# Editing a minibinder against a YjjG-family nucleotidase

The starting design is a 93-residue minibinder that lays its first strand alongside a strand of its target, a noncanonical pyrimidine nucleotidase of the YjjG family from Terriglobia.

Target sequence: MSRGMWCGRFWLRPIEAMPGYTWLLFDADGTLFDFDKAEERALELVLADLKQPASESALRSYRAINRELWHGFELGRVTQAEIKVRRFQLWMEELRVEADPDETGHNYVRHLSEQTDLLPGAQELVEMLSEHYRMVIVTNGLKEVQRPRMQRSSLSPYFEDVIISGELGVAKPDPRFFDATFARMGHPQRQEVLMVGDSLSADMQGGIQYGLDTCWCNFRNEQTELSVTHEVTGLDQLAALLSR

Starting design: MEYYIESEDGRRVPFEELERNSSASNVKFLVAFARYMAENYDEVVAEYGEELAKKVAERLLEIQKKYDAQGKFTPEEKAEFLNEIRVFLEGLQ

Predicted structure:
């Protein structure tokens, strides 16, 4: 399918006319934190608890189930409370394992909250950006994962706040999430704020709907019809975009 | 080049970012901008002048060469891009 942006007017503008941001809203998982690595480690520990091998098929099965449920959450079709248990009900059914999905979910969340690995270059990027920008973490993840992990993270000193959907009771892309975030930031002008994240449905759609400039972290080489303001394929490109 | 390209739907792409970031989205953006330049030759030259317009076209050719070396263009995209830039540059002669 052809992209719609290719029919229309363009302008050449001096780089000095690029809008200047004072605030960066950062998604956490898949943008700064290595969620795939954290998930894999937590699943390996859960599988060990269940006395099951950490096979590639078991990991792939979990990831597919989890992805569908979180997508449903973003669309308002499931709750976070449902995700915590239901993903393990479905996963253990596929693995033909009999165990308590509530206990398994609790153990997974505990293990996951202990994983603080960053994407390559994230530490250096955040340190550099902190010299020029005010920064806030904005995440749809579970509060039982996100709050402890952020407290353990070397990134913690560089962010003025961590806004977690599970603590607010509302999530990206809902504009009420951004209303609450902006209130915590002291009501900056929307033009001063850049939403940075990897999720099209949560970060990009949410930022666009709220009237923010957006930077899509397209680390998986995907395509979109959304009119994001900027697109990067690596943290090095994000650093170059936001250098002062 | 110290410019960025802004599209009507709000995308803002510095030339430096376009050069570094050869995604499918950026290939389509590159082709679309080349088409815009050729189809709106008089307006582009009137607004930016021949010197800048020529520098921009030449910069787009360098970016296209890099993308092509990475296998990012379909044959159709490559043919369209090169034709649009050729038409634009011939207009400057």
């Amino acid at each position: 399918m052809s992209r719609g942006m290719w029919c229309g007017r363009f302008w050449l503008r001096p780089i000095e006319a690029m809008p200047g941001y004072t605030w960066l809203l950062f998604d956490a998982d898949g943008t700064l934190f290595d969620f795939d690595k954290a998930e894999e480690r937590a699943l390996e520990l859960v599988l060990a608890d269940l006395k099951q091998p950490a096979s590639e098929s078991a990991l792939r099965s979990y990831r597919a189930i989890n992805r569908e449920l979180w997508h449903g959450f973003e669309l308002g079709r499931v709750t976070q409370a449902e995700i915590k248990v239901r993903r393990f009900q479905l996963w253990m059914e596929e693995l033909r394992v009999e165990a308590d999905p509530d206990e398994t979910g609790h153990n997974y969340v505990r293990h996951l909250s202990e994983q603080t690995d960053l994407l390559p270059g994230a530490q250096e990027l955040v340190e550099m950006l902190s010299e020029h920008y005010r920064m806030v973490i904005v995440t749809n993840g579970l509060k039982e994962v996100q709050r402890p992990r952020m407290q353990r993270s070397s990134l913690s000193p560089y962010f003025e706040d961590v806004i977690i959907s599970g603590e607010l009771g509302v999530a990206k892309p809902d504009p009420r999430f951004f209303d609450a975030t902006f209130a915590r930031m002291g009501h900056p002008q929307r033009q001063e704020v850049l939403m940075v994240g990897d999720s099209l449905s949560a970060d990009m759609q949410g930022g666009i709907q709220y009237g923010l400039d957006t930077c899509w972290c397209n680390f998986r080489n995907e395509q979109t019809e959304l009119s994001v303001t900027h697109e990067v394929t690596g943290l090095d490109q994000l650093a170059a975009l936001l250098s002062r | 080049m110290e410019y960025y390209i802004e599209s009507e739907d709000g995308r803002r792409v510095p030339f430096e970012e376009l050069e570094r970031n050869s995604s499918a989205s950026n290939v389509k953006f590159l082709v679309a901008f080349a088409r815009y330049m050729a189809e709106n030759y008089d307006e582009v030259v009137a607004e930016y002048g021949e010197e800048l317009a020529k520098k921009v076209a030449e910069r787009l050719l360098e970016i296209q060469k890099k993308y092509d070396a990475q296998g990012k263009f379909t044959p159709e995209e490559k043919a369209e891009f090169l034709n649009e830039i050729r038409v634009f540059l011939e207009g400057l002669q």

The binder's first strand makes backbone hydrogen bonds to target Trp11 and Arg13, while its second helix covers target Phe10 and Leu12. Other binder residues reach a second stretch of the target around Thr229 and Glu231. All structures and binding outcomes here are computed predictions, not laboratory measurements.

## Step 1: S25P

Binder Ser25, in the second helix, hydrogen-bonds to target Glu231. May I ask whether S25P is bad news for binding?

Result: Yes, predicted binding falls sharply, and the binder has no reliable placement. Proline removes the hydroxyl and constrains the backbone, either of which could be responsible.

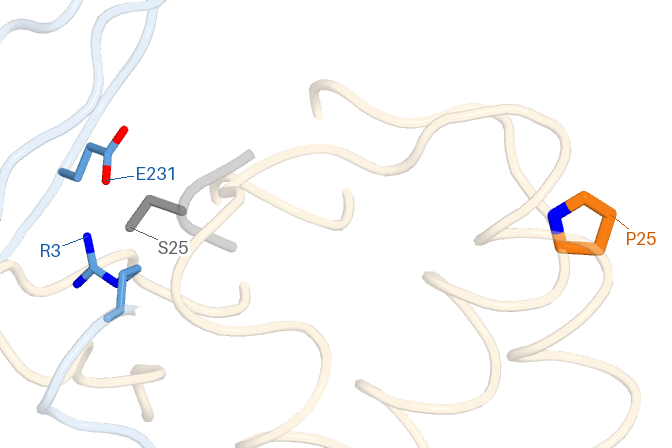
S25P near target Arg3 and Glu231, with the old side chain gray, the new one orange and target residues blue. Dashes in these pictures mark polar contacts in a single prediction; a bond that most other predictions lack is treated as absent in the text.

## Step 2: A24D

Binder Ala24, in the same helix, only grazes target Gln223. Does A24D improve or worsen binding?

Result: It greatly worsens predicted binding, leaving the complex uncertain. Aspartate adds bulk and charge, which this spot may not accommodate.

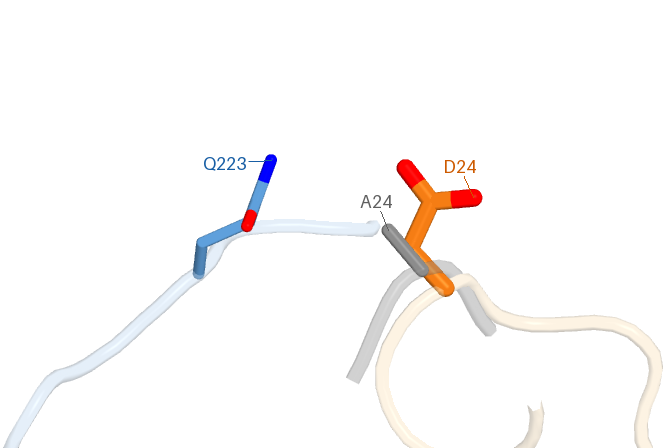
A24D beside target Gln223.

## Step 3: A24I

Isoleucine is a hydrophobic alternative for binder Ala24, next to target Gln223. Would ordering A24I give me a better binder?

Result: No, a much worse one is predicted, with no settled position on the target. Since charged and hydrophobic replacements both fail, alanine's small size or helix preference may be what counts.

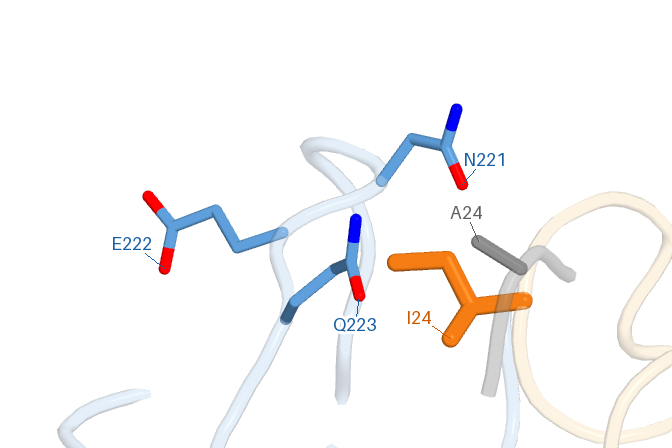
A24I with target Asn221, Glu222 and Gln223.

## Step 4: Y36L

Binder Tyr36, in the second helix, rests against target Arg9 and Phe10 and hydrogen-bonds to the latter's backbone. Should I prioritize Y36L?

Result: No, expected binding drops steeply, and no clear binding mode emerges. Leucine probably cannot replace the ring's broad surface or the hydroxyl's hydrogen bond.

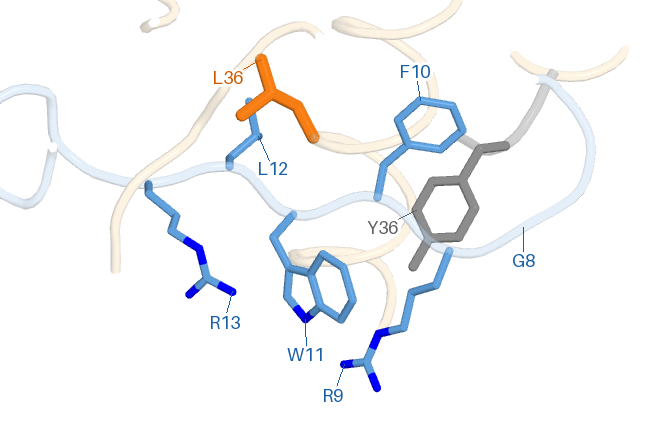
Y36L with target residues Gly8 through Arg13.

## Step 5: Y3V

Binder Tyr3, in the first strand, lies across target Leu12, Arg13 and Pro14. Is Y3V bad news for binding?

Result: Yes, the prediction is far worse, and the binder's placement is doubtful. Valine suits strands but is probably too small to cover this patch.

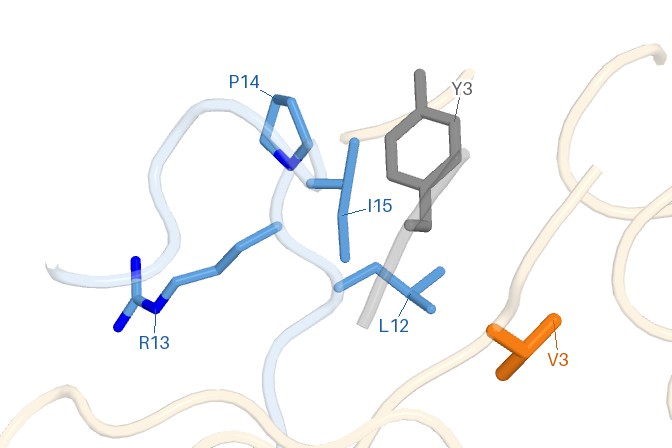
Y3V with target Leu12, Arg13, Pro14 and Ile15.

## Step 6: S25T

Threonine adds a methyl group to binder Ser25, the hydrogen-bond partner of target Glu231. Can you tell me whether S25T improves or worsens binding?

Result: It improves predicted binding, and this variant becomes the current lead. Thr25 nestles against target Trp6 and Glu231, though the hydrogen bond is no longer seen. The added contact with the tryptophan ring may explain the gain.

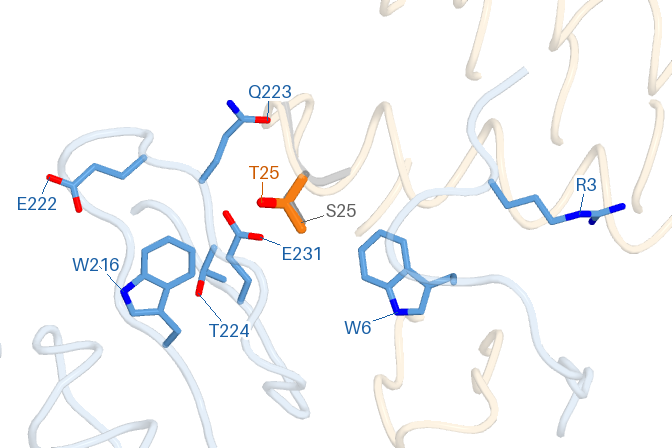
S25T among target residues including Trp6, Trp216 and Glu231.

## Step 7: Y3M

In the current lead, binder Tyr3 still covers target Leu12, Arg13 and Pro14. Would Y3M give me a better binder than I have now?

Result: No, it is predicted to be much worse, with no dependable arrangement on the target. Flexible methionine fails as valine did, suggesting that hydrophobicity alone cannot replace tyrosine's flat ring.

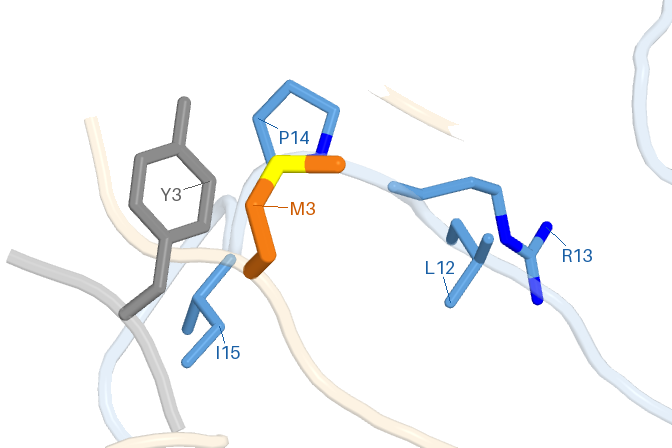
Y3M with target Leu12, Arg13, Pro14 and Ile15.

## Step 8: R12S

Binder Arg12, in the second strand, forms a salt bridge with target Asp213 and touches Met18, Pro19 and Thr229. Its backbone hydrogen-bonds to target Thr229 and His230. Does R12S deserve priority?

Result: No, computed binding falls a long way. Ser12 merely brushes target Met18. Binder Asp9 also loses target Ser227, and binder Arg11 loses a salt bridge to target Glu231, so the long, positive side chain seems to anchor its neighbors too.

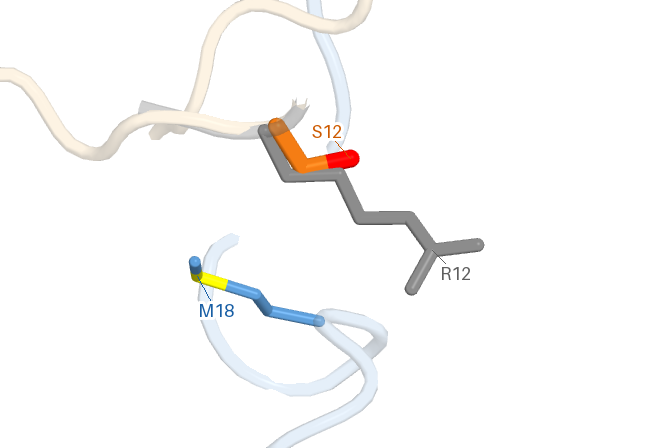
R12S beside target Met18.

## Step 9: E39G

Binder Glu39, in the current lead's second helix, forms a salt bridge with target Arg3. May I ask whether E39G is bad news?

Result: Yes, predicted binding is far poorer, and the docking becomes uncertain. Glycine removes the charge and may also loosen the helix, and this step cannot separate the two effects.

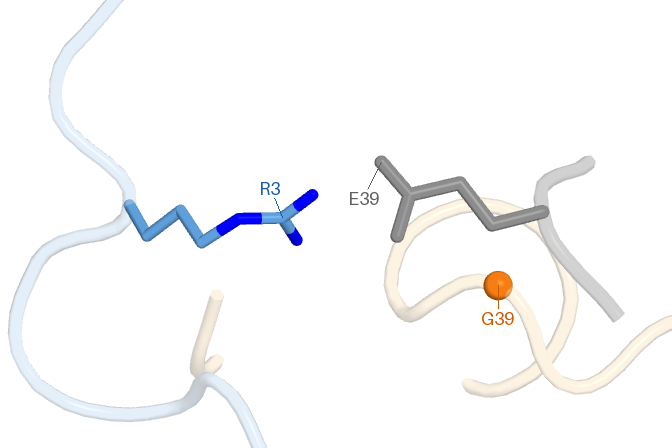
E39G beside target Arg3.

## Step 10: F29I

Binder Phe29, in the second helix, presses against target Trp6 and Phe10. Does F29I improve or worsen binding?

Result: It severely worsens modelled binding, and no convincing complex forms. Branched isoleucine probably fits these aromatic neighbors less well than a ring does.

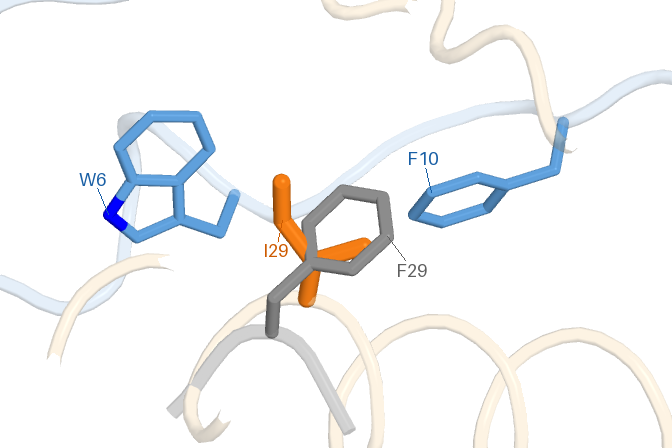
F29I with target Trp6 and Phe10.

## Step 11: D9S

Binder Asp9, in the loop between the strands, hydrogen-bonds to target Trp6 and Ser227. Would ordering D9S give me a better binder?

Result: No, a roughly equivalent one is predicted, so the current lead keeps Asp9. Ser9 retains the bond to Trp6 but loses Ser227, which suggests that the latter contact is dispensable.

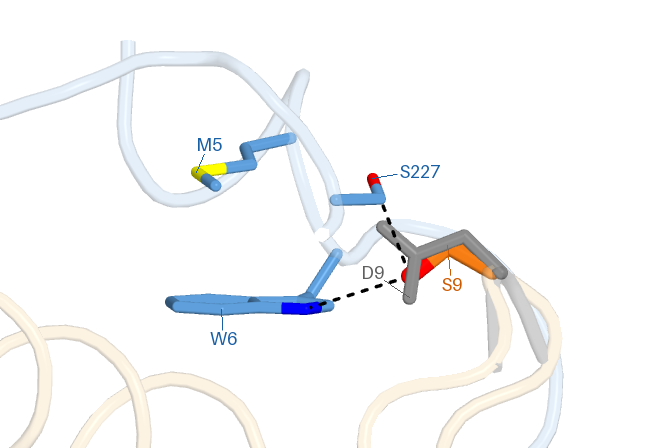
D9S with target Met5, Trp6 and Ser227.

## Step 12: A24I

With Thr25 beside it, binder Ala24 now sits against target Gln223. Should I prioritize A24I in this setting?

Result: No, predicted binding again falls sharply, and the binder cannot be placed reliably. A bulky side chain still appears not to fit.

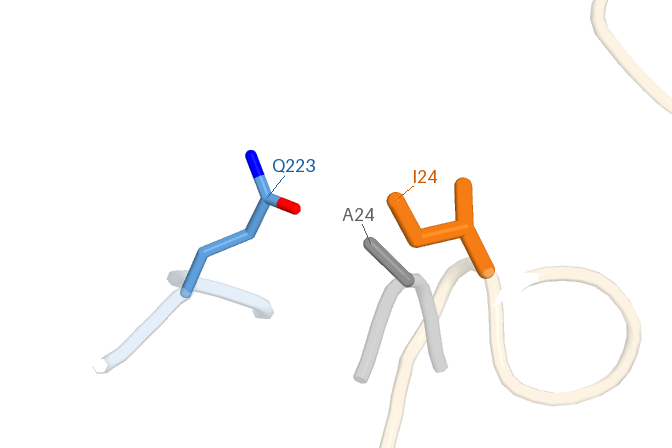
A24I beside target Gln223.

## Step 13: T25V

Binder Thr25 contacts target Trp6 and Glu231, and valine swaps its hydroxyl for a methyl. Is T25V bad news for binding?

Result: Yes, the prediction is far worse, with no clear binding mode. Valine has nearly the same shape, so the hydroxyl shared by serine and threonine seems important. The contacts do not show why, since Thr25 makes no hydrogen bond to the target.

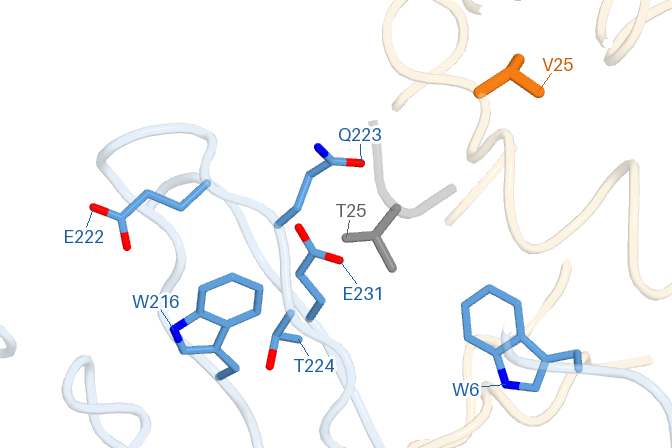
T25V among target residues including Trp6, Trp216 and Glu231.

## Step 14: E6L

Binder Glu6, in the first strand, lies against target Trp11, pairs with its backbone and forms a salt bridge with target Arg13. Does E6L improve or worsen binding?

Result: It greatly worsens expected binding and leaves the interface unresolved. Leucine could in principle keep the backbone bond, so the lost charge pairing is the likelier cause.

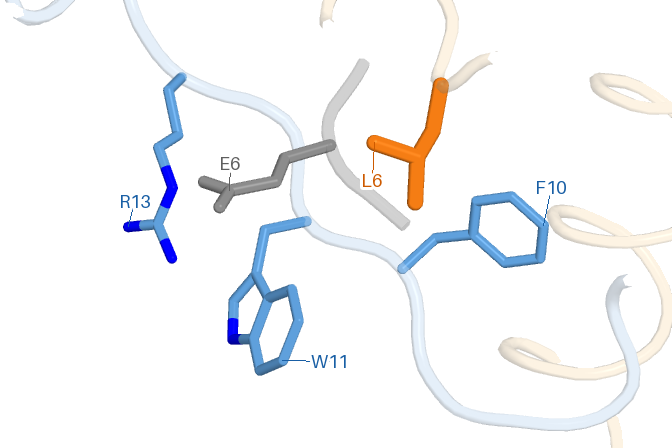
E6L with target Phe10, Trp11 and Arg13.

## Step 15: R20E

Binder Arg20, in the first helix, makes only glancing contact with target Gln237 and Ala240. Would ordering the charge reversal R20E give me a better binder?

Result: Yes, a better one is predicted, and it becomes the current lead. The backbone of Glu20 hydrogen-bonds to target Gln237, and binder Asn21 regains its original bond to the backbone of target Glu231. Neither bond uses the new side chain, so the benefit may come from a local repositioning.

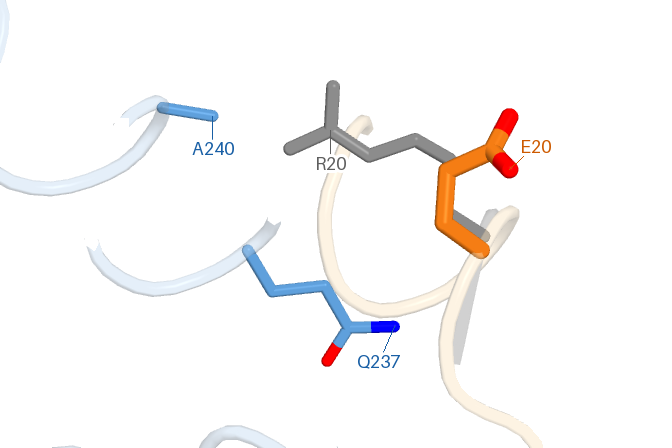
R20E with target Gln237 and Ala240.

## What does this target want from a binder?

The best design carries S25T+R20E. It is predicted to bind far better than the start, with a confidently modelled interface.

Final design: MEYYIESEDGRRVPFEELEENSSATNVKFLVAFARYMAENYDEVVAEYGEELAKKVAERLLEIQKKYDAQGKFTPEEKAEFLNEIRVFLEGLQ

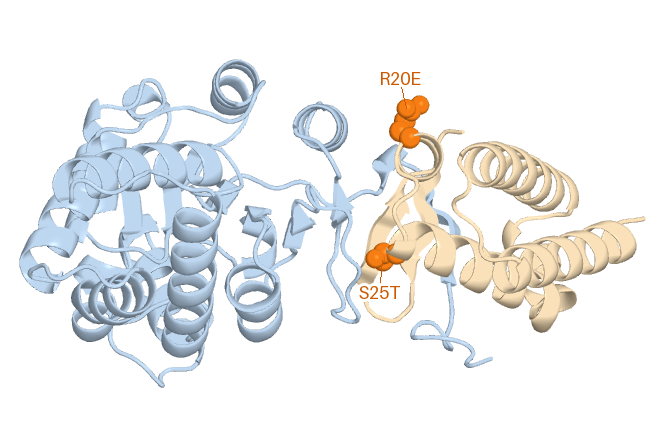
The final complex, with the target pale blue, the binder pale orange and the S25T+R20E side chains as orange spheres.

The predictions favor a binder strand paired with target Trp11 and Arg13, supported by aromatic side chains: binder Tyr3 over target Leu12 to Pro14, Phe29 against target Trp6 and Phe10, and Tyr36 against target Arg9 and Phe10. They also favor complementary charges, with binder Glu6, Arg12 and Glu39 facing target Arg13, Asp213 and Arg3, respectively.

Elsewhere on the binder, they prefer alanine at position 24, threonine at 25 and glutamate over arginine at 20, while position 9 accepts aspartate or serine. They argue against replacing the rings with aliphatic chains, removing those salt bridges, enlarging residue 24 or giving up the hydroxyl at 25.